Changing a nanobody against a DUF5615 domain-containing protein

The starting design is a nanobody (VHH) modelled against a DUF5615 domain-containing protein from the Terrabacteria group. All structures here are computed, and every statement about binding is a prediction from a modelled interface rather than a measurement.

Target sequence: MNFLVDENMPRNLAAAIVELGFSAEDVRDIGLRGRPDTEVMEAATKNDAIIITRDRGLADPRGWSEDFTAGAIFVNLPSDTPAKTVNDKVLDLIANRLPESLLGAVTNLEPRRAISRPIRRKSK

Starting nanobody: EVQLVESGGGLVQTGDSLRLSCAASGSLDSYEARAWFRQAPGKQRELVARVARGGGTYYADFAKVRFTISRDTAKQTVYLQMSSLRPEDTAVYYCAVQGQRSSYWGQGTQVTVSS

A model of the two together, with the target as the first chain:
């Protein structure tokens, strides 16, 4: 699985995901720091990467281009959650979920649960 | 499509050690990871341990001290060494390999730990 980590996530999260054996990039490391959501979506589409973000708008499938199907993890944790705890919860989610359950879904990561909802788009 | 066959399960006593093996029908080199999962009756399947193609390991909290994942790349075999077994380790243990988009699973091997 490939992941694209948004700039509102802890700086070391992408490296930690790579240590699990996945592919991951941080938007800050690929020249996308402070760039519009459309450019983040273009990068995610190019790499078929699951977006990890605290931004509800970026995690909303209604705003995605038709070409983006990889999915997103919406990190819905309190804003005062320590960076280590944010990382631990994301890593536990990714390590315990099957590719089939994360790909093509929006996963809402809450403090005590994570709920994945498959992306279903009608033809036309 | 790789086939995976687990072996080494059985009935053991609390405190015992057990080594699980997972033999693959072919090369695992193209897969991102190899893993052991377990499922107890009435519970969701959970990760035990994972080893990436590059050799990095990840363990569930309950496994970090007592369990070791390893592999023999020449034999296309993945191992789970379990020590200090407890009744709560009773489960079906599954070998899995993970590609970029899909996982492939063995049939599972039963581990039962009596008190």
């Amino acid at each position: 699985m490939n992941f694209l980590v948004d700039e509102n996530m802890p700086r070391n999260l992408a490296a930690a995901i790579v240590e699990l054996g996945f592919s991951a990039e941080d938007v800050r490391d690929i020249g996308l720091r402070g760039r519009p959501d459309t450019e983040v979506m273009e990068a995610a589409t190019k790499n078929d990467a699951i977006i990890i973000t605290r931004d509800r708008g970026l995690a909303d499938p209604r705003g995605w281009s038709e070409d983006f199907t990889a999915g997103a993890i919406f990190v819905n944790l309190p804003s005062d959650t320590p960076a280590k705890t944010v990382n631990d919860k994301v890593l536990d989610l990714i390590a315990n979920r099957l590719p089939e359950s994360l790909l093509g879904a929006v996963t809402n990561l809450e403090p005590r649960r994570a709920i994945s909802r498959p992306i279903r788009r009608k033809s036309k | 499509e790789v086939q995976l066959v687990e072996s080494g399960g059985g009935l053991v006593q609390t405190g015992d050690s057990l080594r699980l093996s997972c033999a693959a029908s072919g090369s695992l080199d193209s897969y991102e990871a190899r893993a052991w999962f377990r499922q107890a009756p009435g519970k969701q399947r959970e990760l035990v341990a994972r080893v990436a193609r590059g050799g990095g390991t990840y363990y569930a909290d309950f496994a970090k001290v007592r369990f070791t994942i390893s592999r023999d790349t020449a034999k296309q075999t993945v191992y789970l060494q379990m020590s200090s077994l407890r009744p709560e380790d009773t489960a079906v243990y599954y070998c899995a390999v993970q590609g970029q988009r899909s996982s492939y699973w063995g049939q599972g091997t039963q581990v039962t730990v009596s008190s």

Numbering is sequential along each chain and follows no antibody scheme. The nanobody sits on the target with all three CDR loops and part of its framework. In CDR1, E32 hydrogen bonds to the backbone of target M1. In CDR2, R50 and Y58 meet target L20 and nearby residues. In CDR3, R101 forms a salt bridge with target D48, and the backbone of S103 hydrogen bonds to target E100. Framework residues L47 and W105 rest against target N96 and L98, respectively.

Each trial changes the nanobody and is compared with the parent, the best design so far.

Trial 1. R101->S, S102->Y and S103->K rewrite a stretch of CDR3. R101 pairs with target D48 and lies against target L103, S102 grazes target P99 and E100, and S103 bonds to target E100. The changes are predicted to destabilize the complex greatly, and the parent stays. The variant has no reliable placement on the target. Serine cannot form the salt bridge, a plausible cause, though the added bulk next door may also contribute.

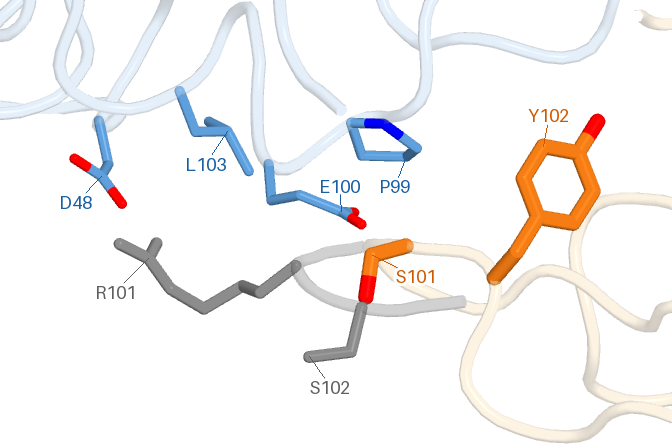
R101->S and S102->Y near target D48, P99, E100 and L103, with old side chains gray, new ones orange and target residues blue. The close-ups each come from a single predicted structure, whose polar contacts are dashed; the description keeps to bonds found in a majority of the models.

Trial 2. Q100->M and S103->I put hydrophobic side chains into CDR3. Q100 only brushes target M1, N2, P99 and L103, while S103 bonds through its backbone to target E100. The predicted effect is negative, so neither is kept. The modelled pose becomes uncertain. A branched isoleucine might crowd that backbone bond, but its effect cannot be separated from the methionine's.

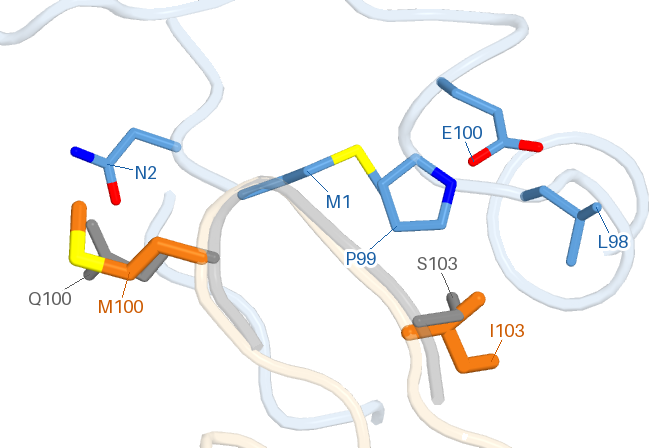
S103->I and Q100->M, with target M1, N2, L98, P99 and E100.

Trial 3. G56->T in CDR2 and G99->S in CDR3 replace glycines that lightly touch target E19 and P99, respectively. The pair is predicted to boost binding, and the variant becomes the parent. T56 now rests against E19, on a target helix, while S99 remains marginal. The added surface at position 56 is the visible gain, although either change could also help by making its loop less flexible.

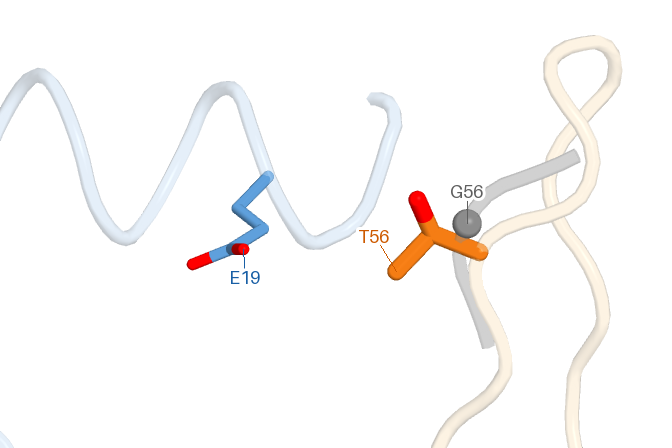
G56->T beside target E19.

Trial 4. R50->A and R101->E replace arginines in CDR2 and CDR3. R50 hydrogen bonds to the backbone of target L20 and lies against target F22, and R101 pairs with target D48. Together they are predicted to diminish binding sharply and are discarded. No dependable pose emerges. Alanine lacks the reach of R50, and glutamate would face D48 with a like charge, so both could contribute.

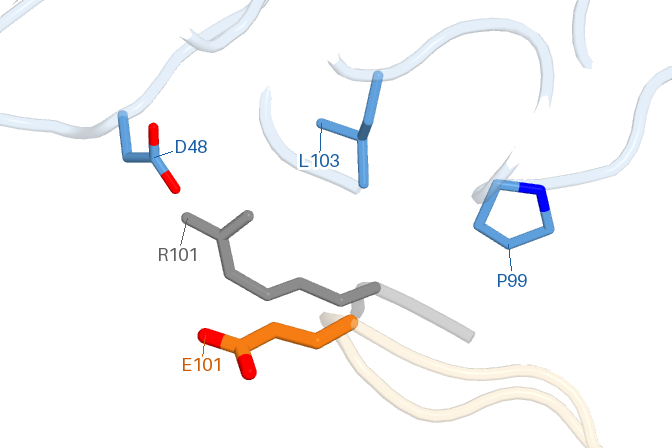
R101->E, laid onto the parent's pose, with target D48, P99 and L103.

Trial 5. Y58->T in CDR2 accompanies R101->H. Y58 lies across target L20 and A95 and hydrogen bonds to target D92, while R101 holds the salt bridge to target D48. The predicted effect is strongly negative, leaving the parent in place. The variant's position is unresolved. Threonine keeps a hydroxyl but probably cannot carry it as far as tyrosine does, and histidine is shorter than arginine and mostly uncharged.

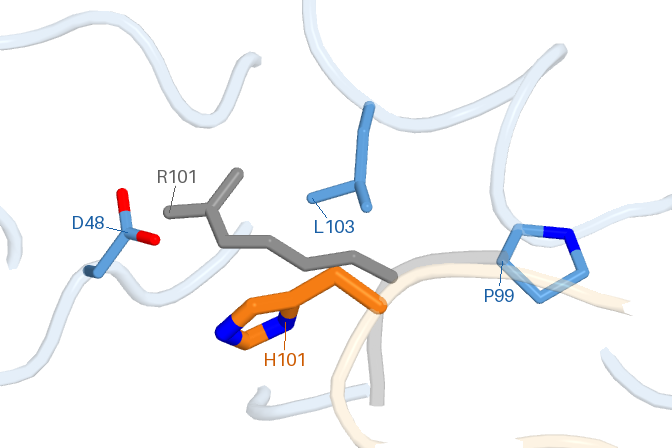
R101->H, laid onto the parent's pose, with target D48, P99 and L103.

Trial 6. A52->I enlarges a CDR2 residue that skims target L20 and G21, and R101->K swaps the basic group facing target D48. This combination is predicted to destabilize the complex severely and is dropped. It yields no trustworthy pose. Lysine keeps the charge but lacks arginine's flat, hydrogen-bonding guanidinium group. That may matter, or isoleucine may simply be too large for its space.

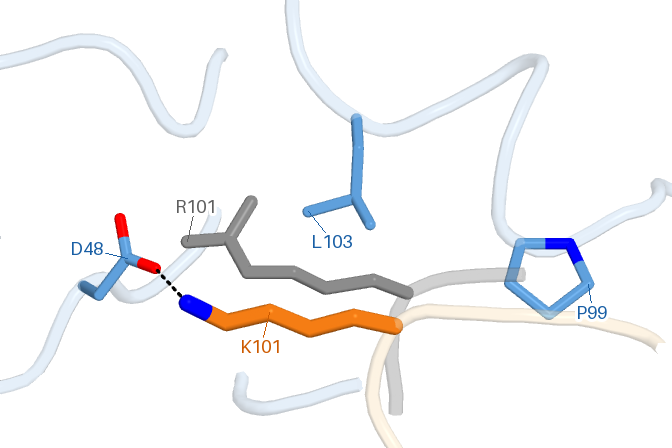
R101->K with target D48, P99 and L103.

Trial 7. E32->H, R101->T and S103->L span CDR1 and CDR3. E32 bonds to the backbone of target M1, R101 pairs with target D48, and S103 in this parent bonds to target E100 through both backbone and side chain. A large loss of binding is predicted, so the parent is retained. The model cannot place the variant with confidence. Losing the salt bridge and the serine hydroxyl could explain this, with the histidine's share unknown.

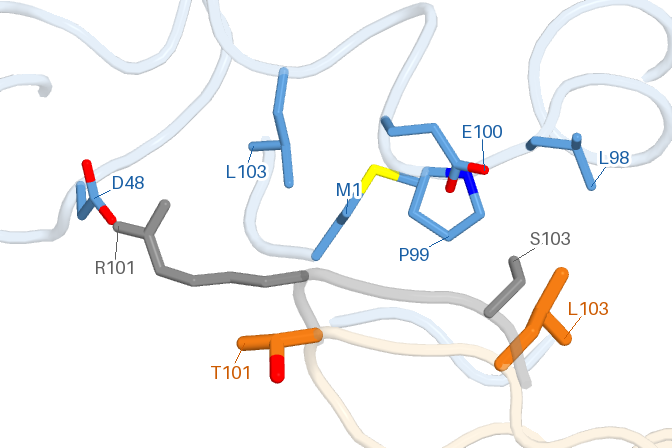
R101->T and S103->L, with target M1, D48, L98, P99, E100 and L103.

Trial 8. Y58->I replaces the ring that meets target L20, A95 and D92, and S103->N alters the partner of target E100. The changes are predicted to diminish binding greatly and are set aside. Their contacts cannot be read from the uncertain pose. Isoleucine is hydrophobic but offers D92 no hydrogen bond, and asparagine, though polar, may not fit where serine does.

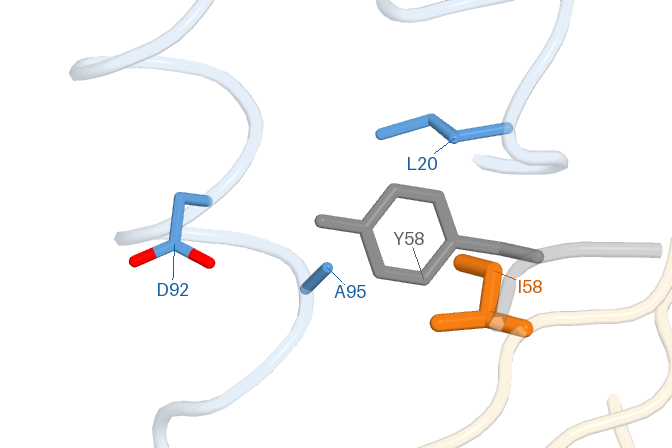
Y58->I with target L20, D92 and A95.

Trial 9. T56->A, Y58->P and S102->A shrink side chains in CDR2 and CDR3. T56 rests on target E19, Y58 meets target L20, A95 and D92, and S102 grazes target P99 and E100. The predicted effect is very negative, and none is carried forward. The variant finds no settled position. Proline is the leading suspect, since it removes the tyrosine's ring and hydroxyl and may distort the backbone too.

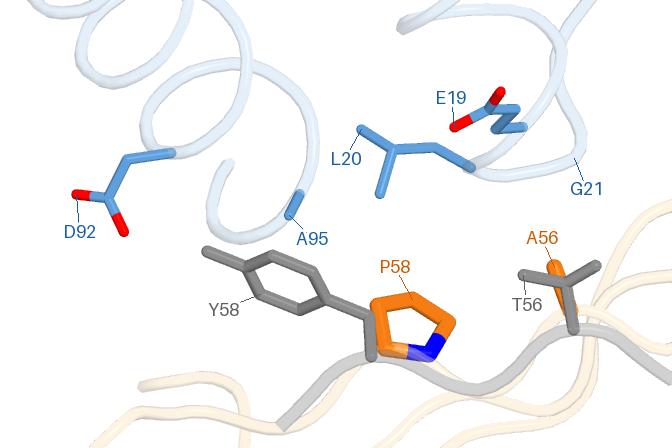
Y58->P and T56->A, with target E19, L20, G21, D92 and A95.

Trial 10. R50->K and R101->K come with S102->G. R50 meets target L20 and F22, R101 meets target D48 and L103, and S102 sits at the edge of target P99 and E100. The set is predicted to destabilize the complex markedly, and the parent stands. The pose is unreliable even though net charge is unchanged. Side-chain shape may therefore matter as well as charge, although glycine could also loosen CDR3.

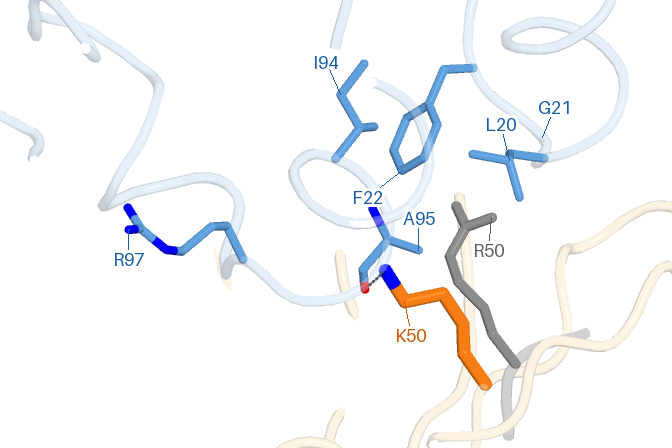
R50->K with target L20, G21, F22, I94, A95 and R97.

Trial 11. R34->S in CDR1 joins T56->S and S99->G. R34 has no lasting contact with the target, T56 rests on target E19, and S99 brushes target P99. Predicted binding is essentially unchanged, so the parent is kept. S56 touches E19 more lightly, G99 still brushes P99, and S34 makes no regular contact. These positions seem tolerant of small residues, though opposing effects could be cancelling.

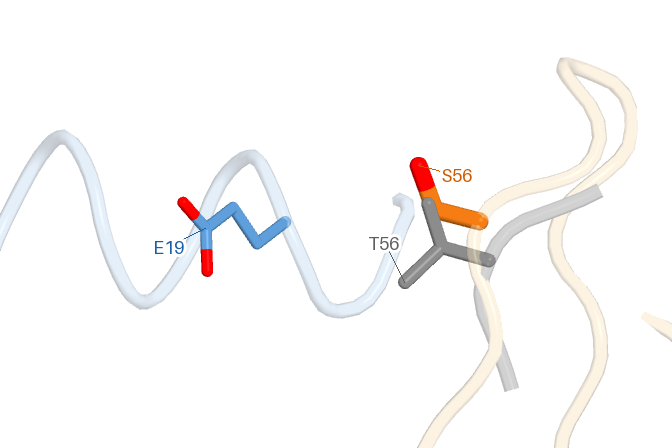
T56->S beside target E19.

Trial 12. E32->D shortens the residue bonded to the backbone of target M1, and S103->R places a basic side chain by target E100. The pair is predicted to diminish binding heavily and is not adopted. No convincing pose results. An arginine beside a glutamate looks attractive, but a site that holds serine may lack room for it. The shorter aspartate could also play a part.

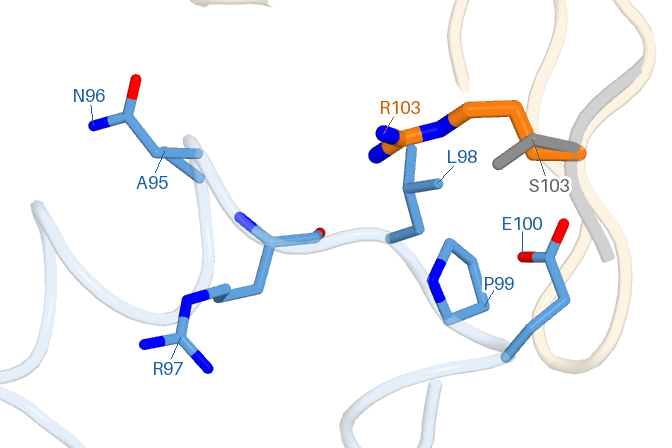
S103->R, laid onto the parent's pose, with target A95, N96, R97, L98, P99 and E100.

Trial 13. R34->S, G54->S and S102->K change one residue in each CDR. Neither R34 nor G54 touches the target consistently, and S102 grazes target P99 and E100. The trio is predicted to stabilize the complex, and all three pass into the new parent. The serines make no regular contact and K102 still only grazes the same residues, so contacts do not explain the gain. A longer-range attraction between lysine and E100 is one possibility.

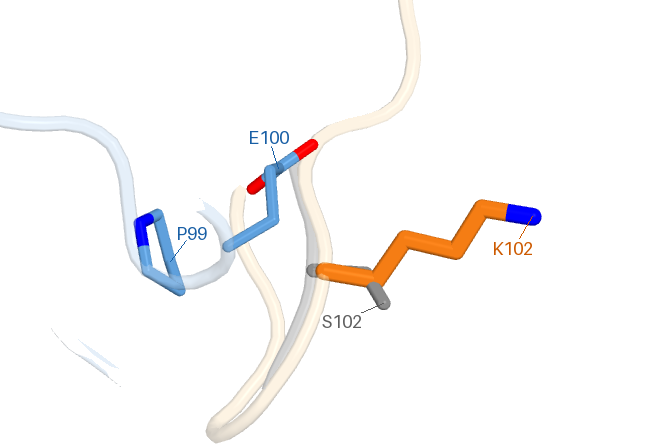
S102->K near target P99 and E100.

Trial 14. S99->R, alone, lengthens a CDR3 residue that brushes target P99. The predicted effect is negative, and serine stays. R99 loses even that light touch and gains no regular partner. Since both glycine and serine are tolerated here, the loop probably favors a small residue at this position.

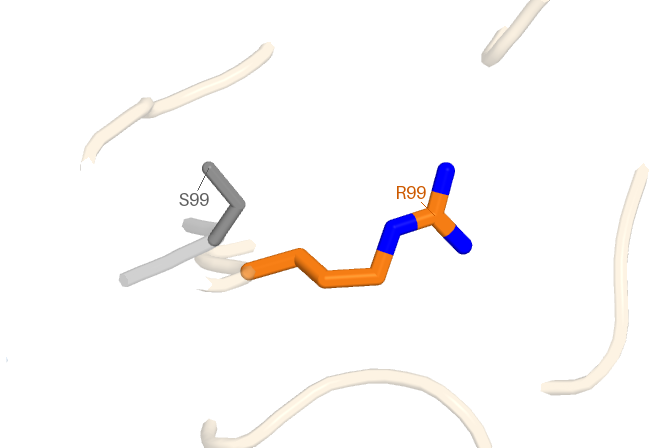
S99->R, with no target residue close enough to be drawn.

Trial 15. Q98->I replaces a polar CDR3 side chain that lies against target P99. This single change is predicted to boost binding greatly, giving a new parent. I98 keeps the contact with P99 and adds one with target L98. Both are nonpolar loop residues, so isoleucine likely covers a hydrophobic patch that suits glutamine's amide poorly.

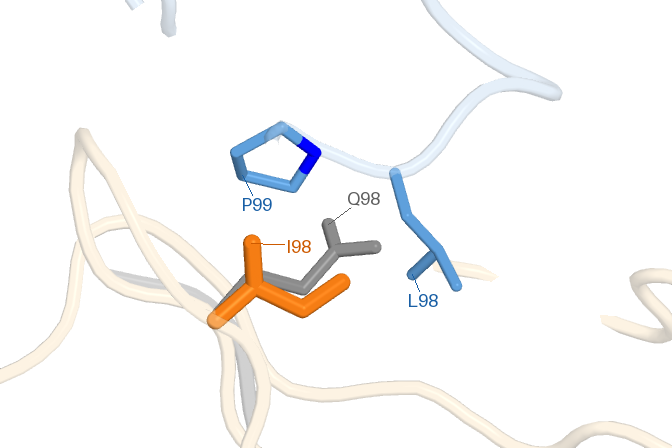
Q98->I with target L98 and P99.

Trial 16. I98->N changes the same position, where isoleucine now meets target L98 and P99. It is predicted to destabilize the complex substantially, so I98 remains. N98 still touches P99 but loses target L98, much like the original glutamine. Asparagine is close to isoleucine in size, which suggests that hydrophobic character is what this patch rewards.

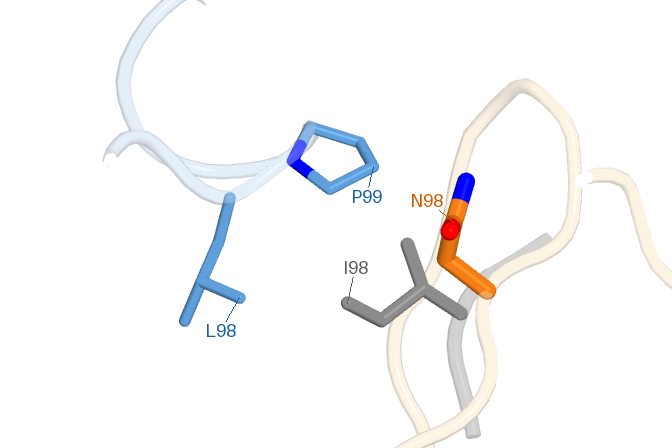
I98->N with target L98 and P99.

Trial 17. Y58->F removes a hydroxyl, and R101->P replaces the partner of target D48 and L103. In this parent, Y58 lies against target L20, A95 and N96 and hydrogen bonds to target D92 and N96. The predicted effect is strongly negative, and the parent carries on. The variant cannot be placed reliably. Proline abolishes the salt bridge and may bend CDR3, so the hydroxyl's own worth remains unknown.

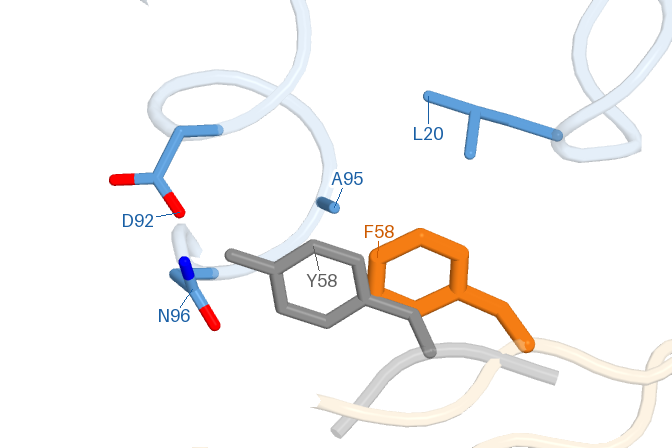
Y58->F with target L20, D92, A95 and N96.

Trial 18. E32->I and R50->Y replace charged residues that both lie against target F22 and bond to the backbone of target M1 and L20, respectively. The changes are predicted to leave binding about the same and are not kept. I32 gives up the M1 bond and rests on target G21 and F22, while Y50 keeps the backbone bond and leans on target L20.

Elsewhere, nanobody F37 gains contact with target N96, the backbone of L47 bonds to that residue, and A52 settles against target L20. Meanwhile, T56 loses a bond to the backbone of target E19, and Y58 loses its bond to target N96. These gains and losses appear to balance.

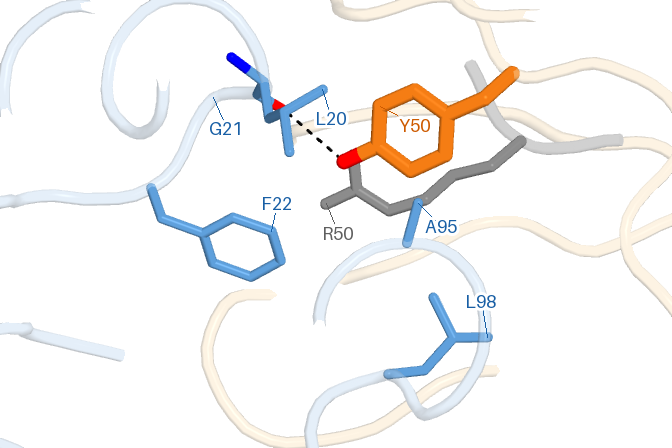
R50->Y with target L20, G21, F22, A95 and L98.

The best design overall comes from trial 15 and carries R34->S, G54->S, G56->T, Q98->I, G99->S and S102->K. It is predicted to bind far better than the start, with a confidently modelled interface.

Final nanobody: EVQLVESGGGLVQTGDSLRLSCAASGSLDSYEASAWFRQAPGKQRELVARVARSGTTYYADFAKVRFTISRDTAKQTVYLQMSSLRPEDTAVYYCAVISQRKSYWGQGTQVTVSS

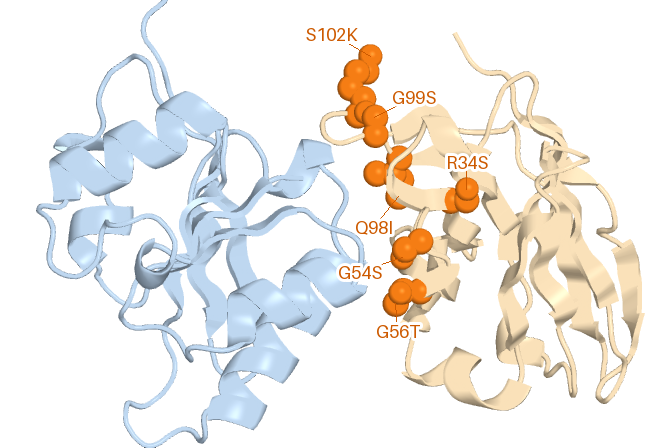
The whole final complex, with the target pale blue, the nanobody pale orange and side chains that differ from the start as orange spheres.

For this target, the predictions most clearly favor hydrophobic cover over target L98 and P99. Isoleucine at nanobody position 98 supplies it better than glutamine or asparagine, and framework residues F37 and W105 also rest on target L98.

The predictions also favor keeping R101 for its salt bridge to target D48, Y58 for its ring and hydroxyl against the helical residues L20, D92, A95 and N96 of the target, and a small S103 bonded to target E100. Every variant that alters one of these fares worse, although none of them is ever changed alone.

Other positions allow more choice. Threonine or serine at 56 suits the edge by target E19. E32 and R50 can give way together to isoleucine and tyrosine, so their charges appear dispensable when contact around target L20 and F22 is maintained. The predictions argue against an amide at 98, a long side chain at 99 or 103, and assuming that lysine can stand in for arginine at 101.